Recognizing an acidic helical surface on a nudix diphosphatase

A site that sets carboxylates beside nonpolar side chains poses a double problem: a partner must cover the nonpolar surface without stranding the charges away from water. Here such a site lay on a YffH/AdpP family nudix-type nucleoside diphosphatase, and the partner was a 75-residue helical minibinder. All structures and outcomes were computed, and none was tested by experiment.

Target: MDFEEKTIKRQKIYKGNITEYEVFTVELPNGQEASREIVWHGDAAGVLAFKDDKLICVKQYRKPIERLSIELPCGLIEEGETADQAALRELEEETGYRALDLNYVTEFYNSPGFTNEKLYLYESEDLTQVEEPLDQDPDEFIEVVKLSYDQAWDLVDQGLINDSKTIFALYYWQLKLAKGD

Starting binder: SRGANGVITSEEIEVLISLVKRALKEGDPAARAQAIALARQLIARAEADPGVPNRPRDRRMHELAKLMLEYLEAQ

The predicted pose of the binder on its target:
């Protein structure tokens, strides 16, 4: 069976600074029509950054879930940037750490049921703290937290770590610890 | 954390993490022997307690210790 849903029409509903919302009418494999609500979104890059055997995370408010969230440093890939360049920049902007080396970990779509946002993840254990870090965006209020493995999982139990990329990072970290890395 | 009442304490897991790093990253054979002995002790303690699967922290520390032992013995 060909699972493709051919576009019959598309209607732009809203275009914001970060996202664009469109409603598609598509032809299903059985010939019937259906609606697809899609949020177009730029790609993002994040870093599993380790310093002194602790994971460097950021604490910030997340409006869609209306609470504080502790997460990997992460942000949008800008025009003209590669994913690794964005990861380095976002790490410095959000945490004041500069990675001396980045290794690719993985990439995935965050929620392909309604958005095309793709996230690239890198890791680094070679960090230096910069004296004059890159400026944060004026509407960002971010606190740096350094977490031991046990502390990070305790935050999962409390619901403060509750996003997919950061939970993935903790399982990736489990494997690293088991290997002596 | 409830480290005093946990099957594997925070102190014990931090010691194990350090020994595993010295064993596997630095190639220290004394650390390897100590890591294997400690991991086996912690695993046995966790497996003697049938409640461990239902306590998330105890389950996590048991799983980490088992995975560490697996890599240590593969050397």

At the outset, binder Ser10, Arg57 and Met61 met target Asp150, while binder Arg60 engaged Trp153 and Asp157, and binder Leu64 lay against Tyr149. Binder Ile17 and Leu24 on helix 1, with Leu67, Met68 and Tyr71 on helix 3, covered the target's C-terminal helix. Each variant was made from, and compared with, the best binder so far, called the working design.

1. K21T/K25L/L67Y was predicted to be severely damaging. Binder Leu67 had packed against target Gln174, Leu175 and Ala178, while the two helix 1 lysines only grazed the neighboring loops. The variant had no reliable bound structure. Tyrosine may have been too bulky, although the lost positive charges could also have mattered.

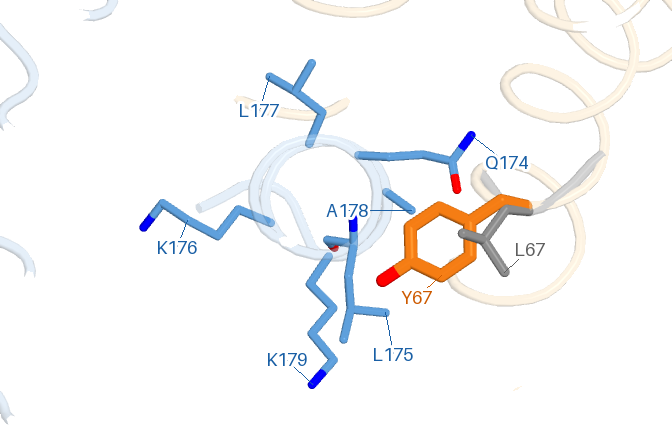
L67Y near target Gln174 to Lys179, overlaid on the earlier pose, with the old side chain gray, the new one orange and target residues blue. Each close-up shows one of several predicted models, with close polar atoms joined by dashes; the text goes by what most predictions agree on, which may be fewer bonds.

2. K21E/R60L/L67Y ranked far worse, and its placement was uncertain. Leucine could not replace the salt bridge from binder Arg60 to target Asp157, and glutamate put a negative charge near target Asp53. Either was a plausible liability, as was the recurring Tyr67.

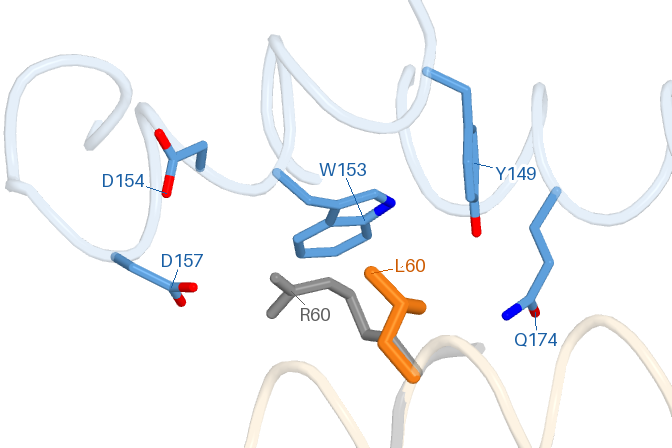
R60L near target Trp153 and Asp157, overlaid on the earlier pose.

3. I13L/K21R/K66R was computed to be favorable and became the working design. Where binder Lys21 had only brushed target Asp53 and Gly180, Arg21 formed a salt bridge with the first and packed against the second. Binder Leu13 lightly touched target Tyr149, and position 66 still had no lasting contact. Arginine's longer reach and broad guanidinium group offered the likeliest explanation, though its effect was not isolated.

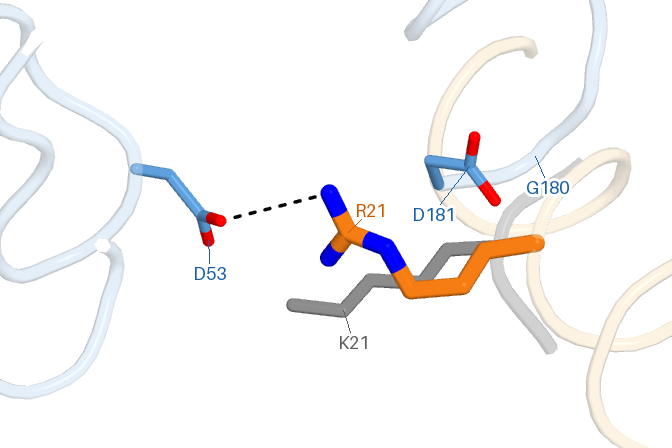
K21R with target Asp53, Gly180 and Asp181.

4. By the model, I17F/R21I/L24F was much less likely to bind. Binder Ile17 and Leu24 had rested on target Leu177 and Lys179, respectively, and Arg21 had paired with Asp53. No dependable pose emerged. Two aromatic rings may have crowded helix 1 just as it lost its ionic anchor.

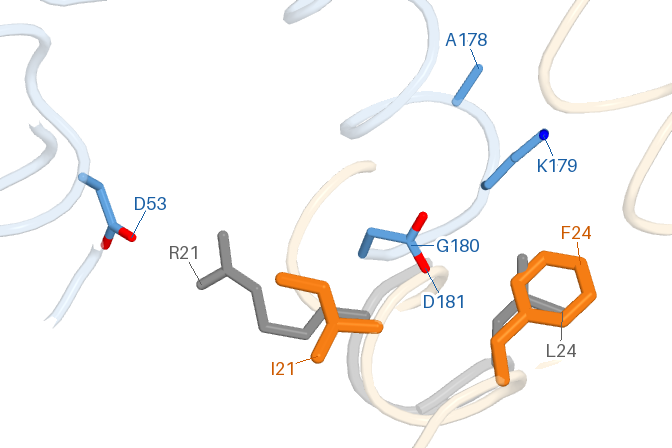
L24F and R21I with target Asp53 and Ala178 to Asp181.

5. L13I/P56I/L64K proved strongly unfavorable in the calculation, which could not settle on a complex. Binder Leu13 and Pro56 had made only glancing contacts, and Ile13 merely restored the starting residue. Suspicion therefore fell on Lys64, which put a charge where leucine had packed against target Tyr149 and Leu177.

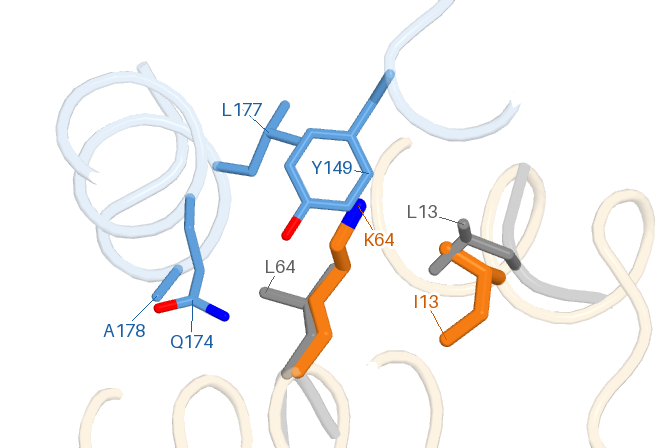
L64K and L13I near target Tyr149 and Leu177, overlaid on the earlier pose.

6. A far worse ranking followed V20N/R57H/R60V, with no trustworthy docking arrangement. Binder Arg57 and Arg60 had paired with target Asp150 and Asp157, roles for which short, mostly neutral histidine and nonpolar valine were probably ill suited. Asn20 also added polarity beside target Leu177 and Ala178.

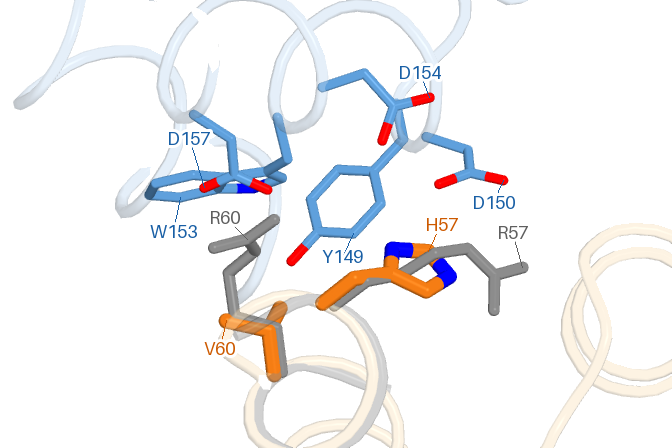
R60V and R57H near target Asp150, Trp153 and Asp157, overlaid on the earlier pose.

7. V20Y/R60A/L64F was predicted to be highly damaging. Alanine removed the side chain that had both covered target Trp153 and paired with Asp157. Rings replaced binder Val20 and Leu64 near target Leu177, where space may have been limited. Without a credible pose, these effects could not be separated.

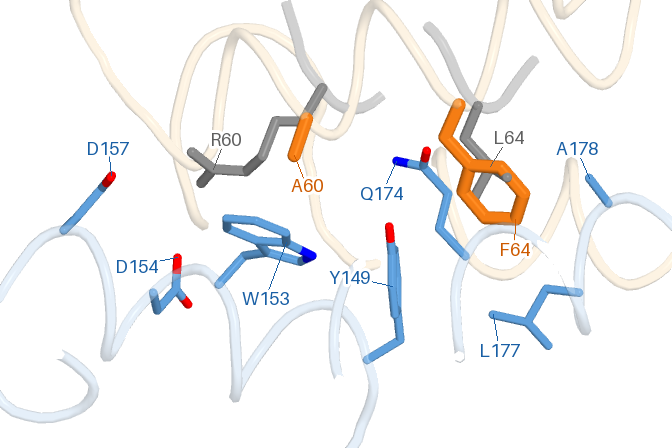
L64F and R60A with target Tyr149, Trp153, Asp157 and Leu177.

8. A4R/A30E/A33E was predicted to be advantageous and was carried forward. Binder position 4, in a loop, and positions 30 and 33, on helix 2, had no persistent target contact before or after. Elsewhere, binder Leu67 shifted its packing from target Ala178 to Gln174. The contacts did not explain the gain.

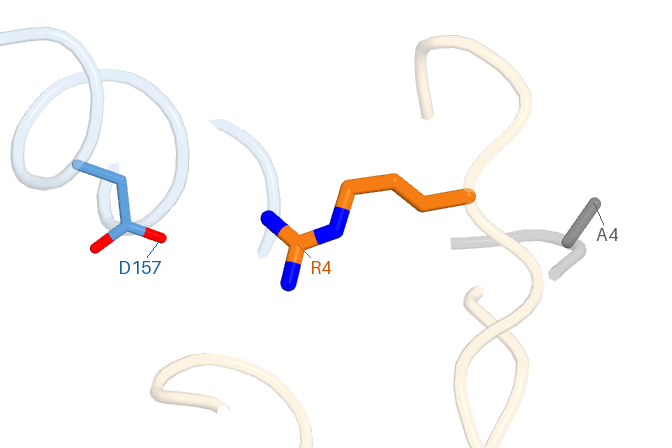
A4R and target Asp157, with the old binder overlaid on the new pose.

9. V7I/L38M/E63Q ranked better and became the working design. Binder positions 7 and 38 stayed out of steady contact, and Gln63 skimmed target Gln174 as glutamate had. Binder Leu13 now packed against target Asp150, while Met61 lost that contact and Leu64 left Tyr149 and Leu177. Removing a negative charge near an acidic surface may have helped, but the contacts gave no clear reason.

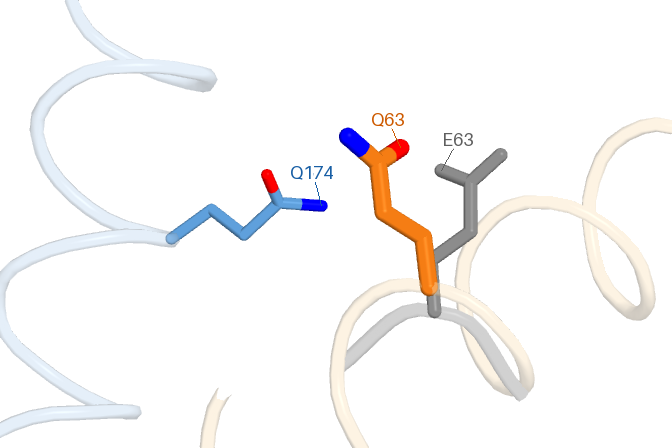
E63Q with target Gln174.

10. L13P/R60M/Y71Q was computed to be very unfavorable. Binder Met60 still covered target Trp153, reached Tyr171 and made a backbone hydrogen bond with Gln174, but the Asp157 salt bridge was gone. Gln71 only grazed target Ala178 and Lys179, where tyrosine had packed against both and against Leu175. Pro13 kept its contact with target Asp150, yet binder Ser10 lost its hydrogen bond there, perhaps because proline disturbed helix 1. New contacts from binder Arg21, Pro56 and Arg57 evidently did not compensate.

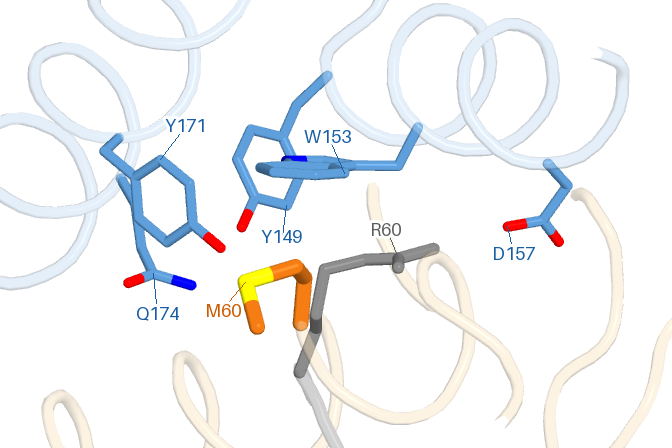
R60M with target Trp153, Asp157, Tyr171 and Gln174.

11. The model made I17Q/R21K/Q63V far less likely to bind. Binder Gln17 still lay on target Leu177, though as a more polar partner, and Val63 still brushed Gln174. Lys21 lost the Asp53 salt bridge and scarcely reached Gly180. Binder Leu13 and Leu24 also came away from target Asp150 and Gly180, respectively. Together with variant 3, this suggested that position 21 needed arginine's shape as well as its charge.

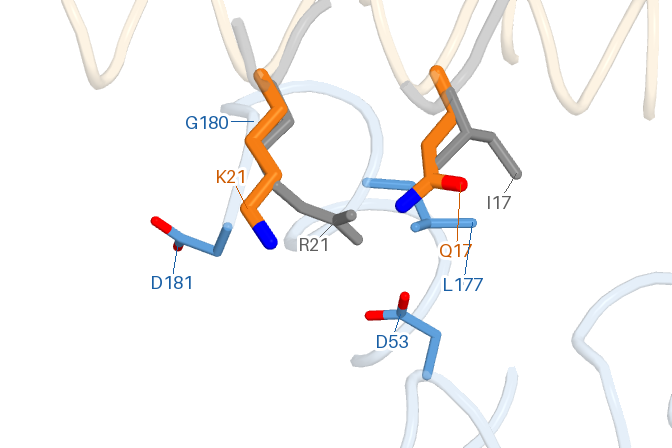
R21K and I17Q with target Asp53, Leu177 and Gly180.

12. R21S/L24F/M68K ranked much worse and gave no convincing complex. Serine was too short to replace the arginine at target Asp53, and phenylalanine enlarged the residue resting on Lys179 and Gly180. Lys68 brought charge to target Leu177 and Ala178, which methionine had covered, probably at a cost in desolvation.

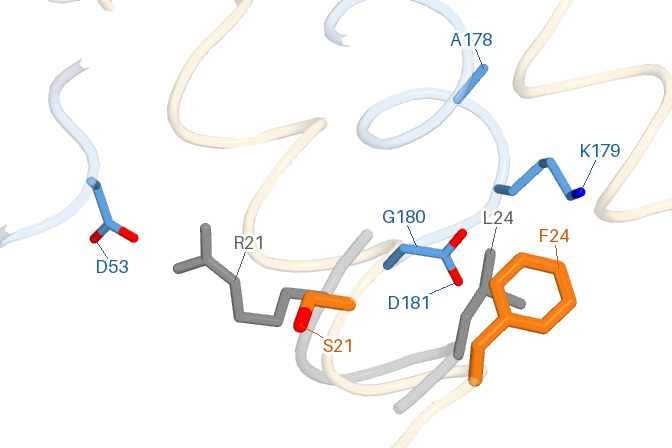
L24F and R21S with target Asp53, Lys179 and Gly180.

13. Heavy damage was predicted for L13K/R21T/M68R, whose binding mode was unresolved. Lys13 might have complemented target Asp150, against which leucine had packed. Any such benefit was apparently outweighed by losing binder Arg21, by placing another cation over target Leu177 and Ala178, or by both.

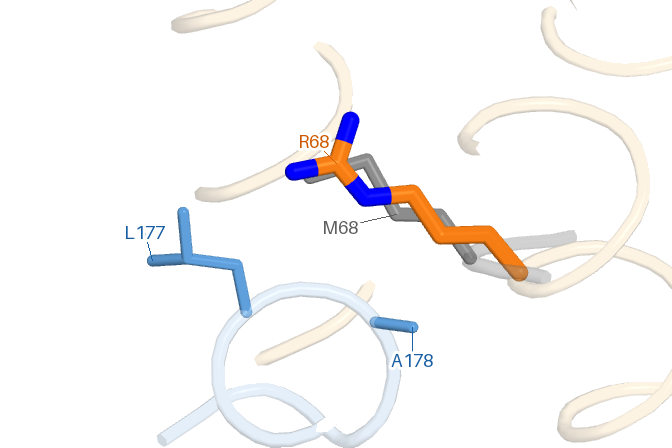
M68R with target Leu177 and Ala178.

14. E14A/V20Y/Y71D was computed to be sharply unfavorable, leaving the binder's position in doubt. Binder Glu14 had only grazed target Ser148, whereas Tyr71 had spanned Leu175, Ala178 and Lys179, a surface that a small carboxylate could hardly cover. Tyr20 may again have been too large for valine's place.

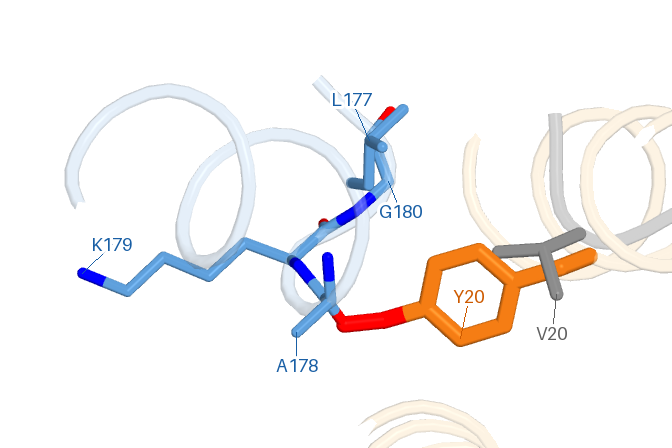
V20Y with target Leu177 to Gly180.

15. S10K/R60M/L64E ranked far worse, with no secure pose. Binder Ser10 had hydrogen-bonded to target Asp150, Arg60 had paired with Asp157, and Leu64 had packed on Ala178. The variant replaced all three, and the unpaired target carboxylate and newly charged position 64 were plausible causes.

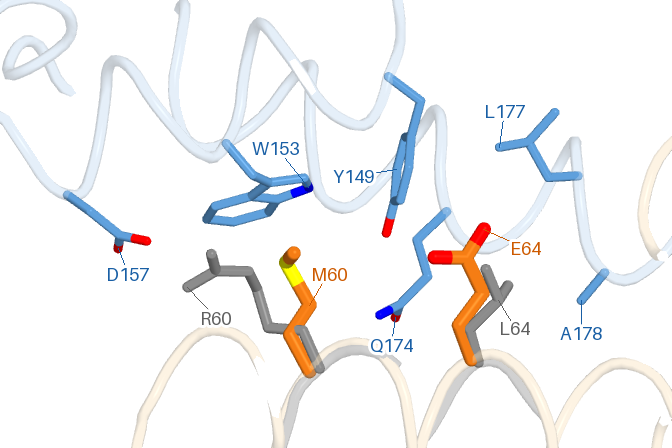
L64E and R60M near target Trp153, Asp157 and Ala178, overlaid on the earlier pose.

The best design overall was variant 9, which also carried the substitutions of variants 3 and 8. It ranked far better than the starting binder, and its interface was predicted with confidence.

Final binder: SRGRNGIITSEELEVLISLVRRALKEGDPEAREQAIAMARQLIARAEADPGVPNRPRDRRMHQLARLMLEYLEAQ

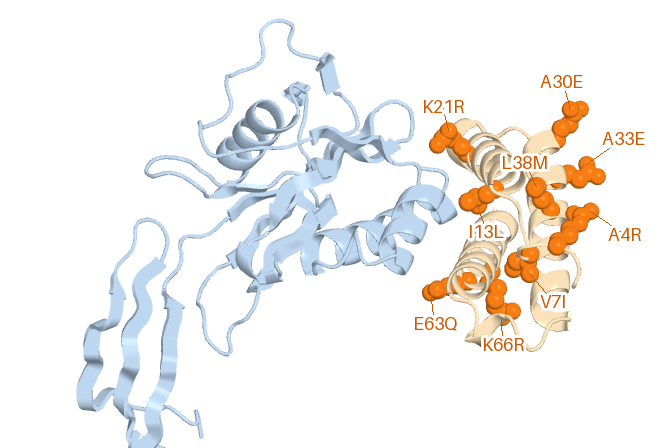
The final complex, with the target pale blue, the binder pale orange and side chains that differ from the start as orange spheres.

Because substitutions always came in groups, the lessons for single positions remained inferences. The predictions favored binder arginines at 21, 57 and 60, paired with target Asp53, Asp150 and Asp157, with Arg60 also covering Trp153. Binder Ser10 and Leu13 supplied a hydrogen bond and packing at Asp150. Against target Gln174 to Gly180, the preferred binder surface was aliphatic (Ile17, Val20, Leu24, Leu64, Leu67 and Met68), completed by the ring of Tyr71. The predictions argued against replacing those three arginines, putting charge at 64 or 68, adding aromatic bulk at 17, 20, 24, 64 or 67, or exchanging Tyr71 for a smaller polar residue.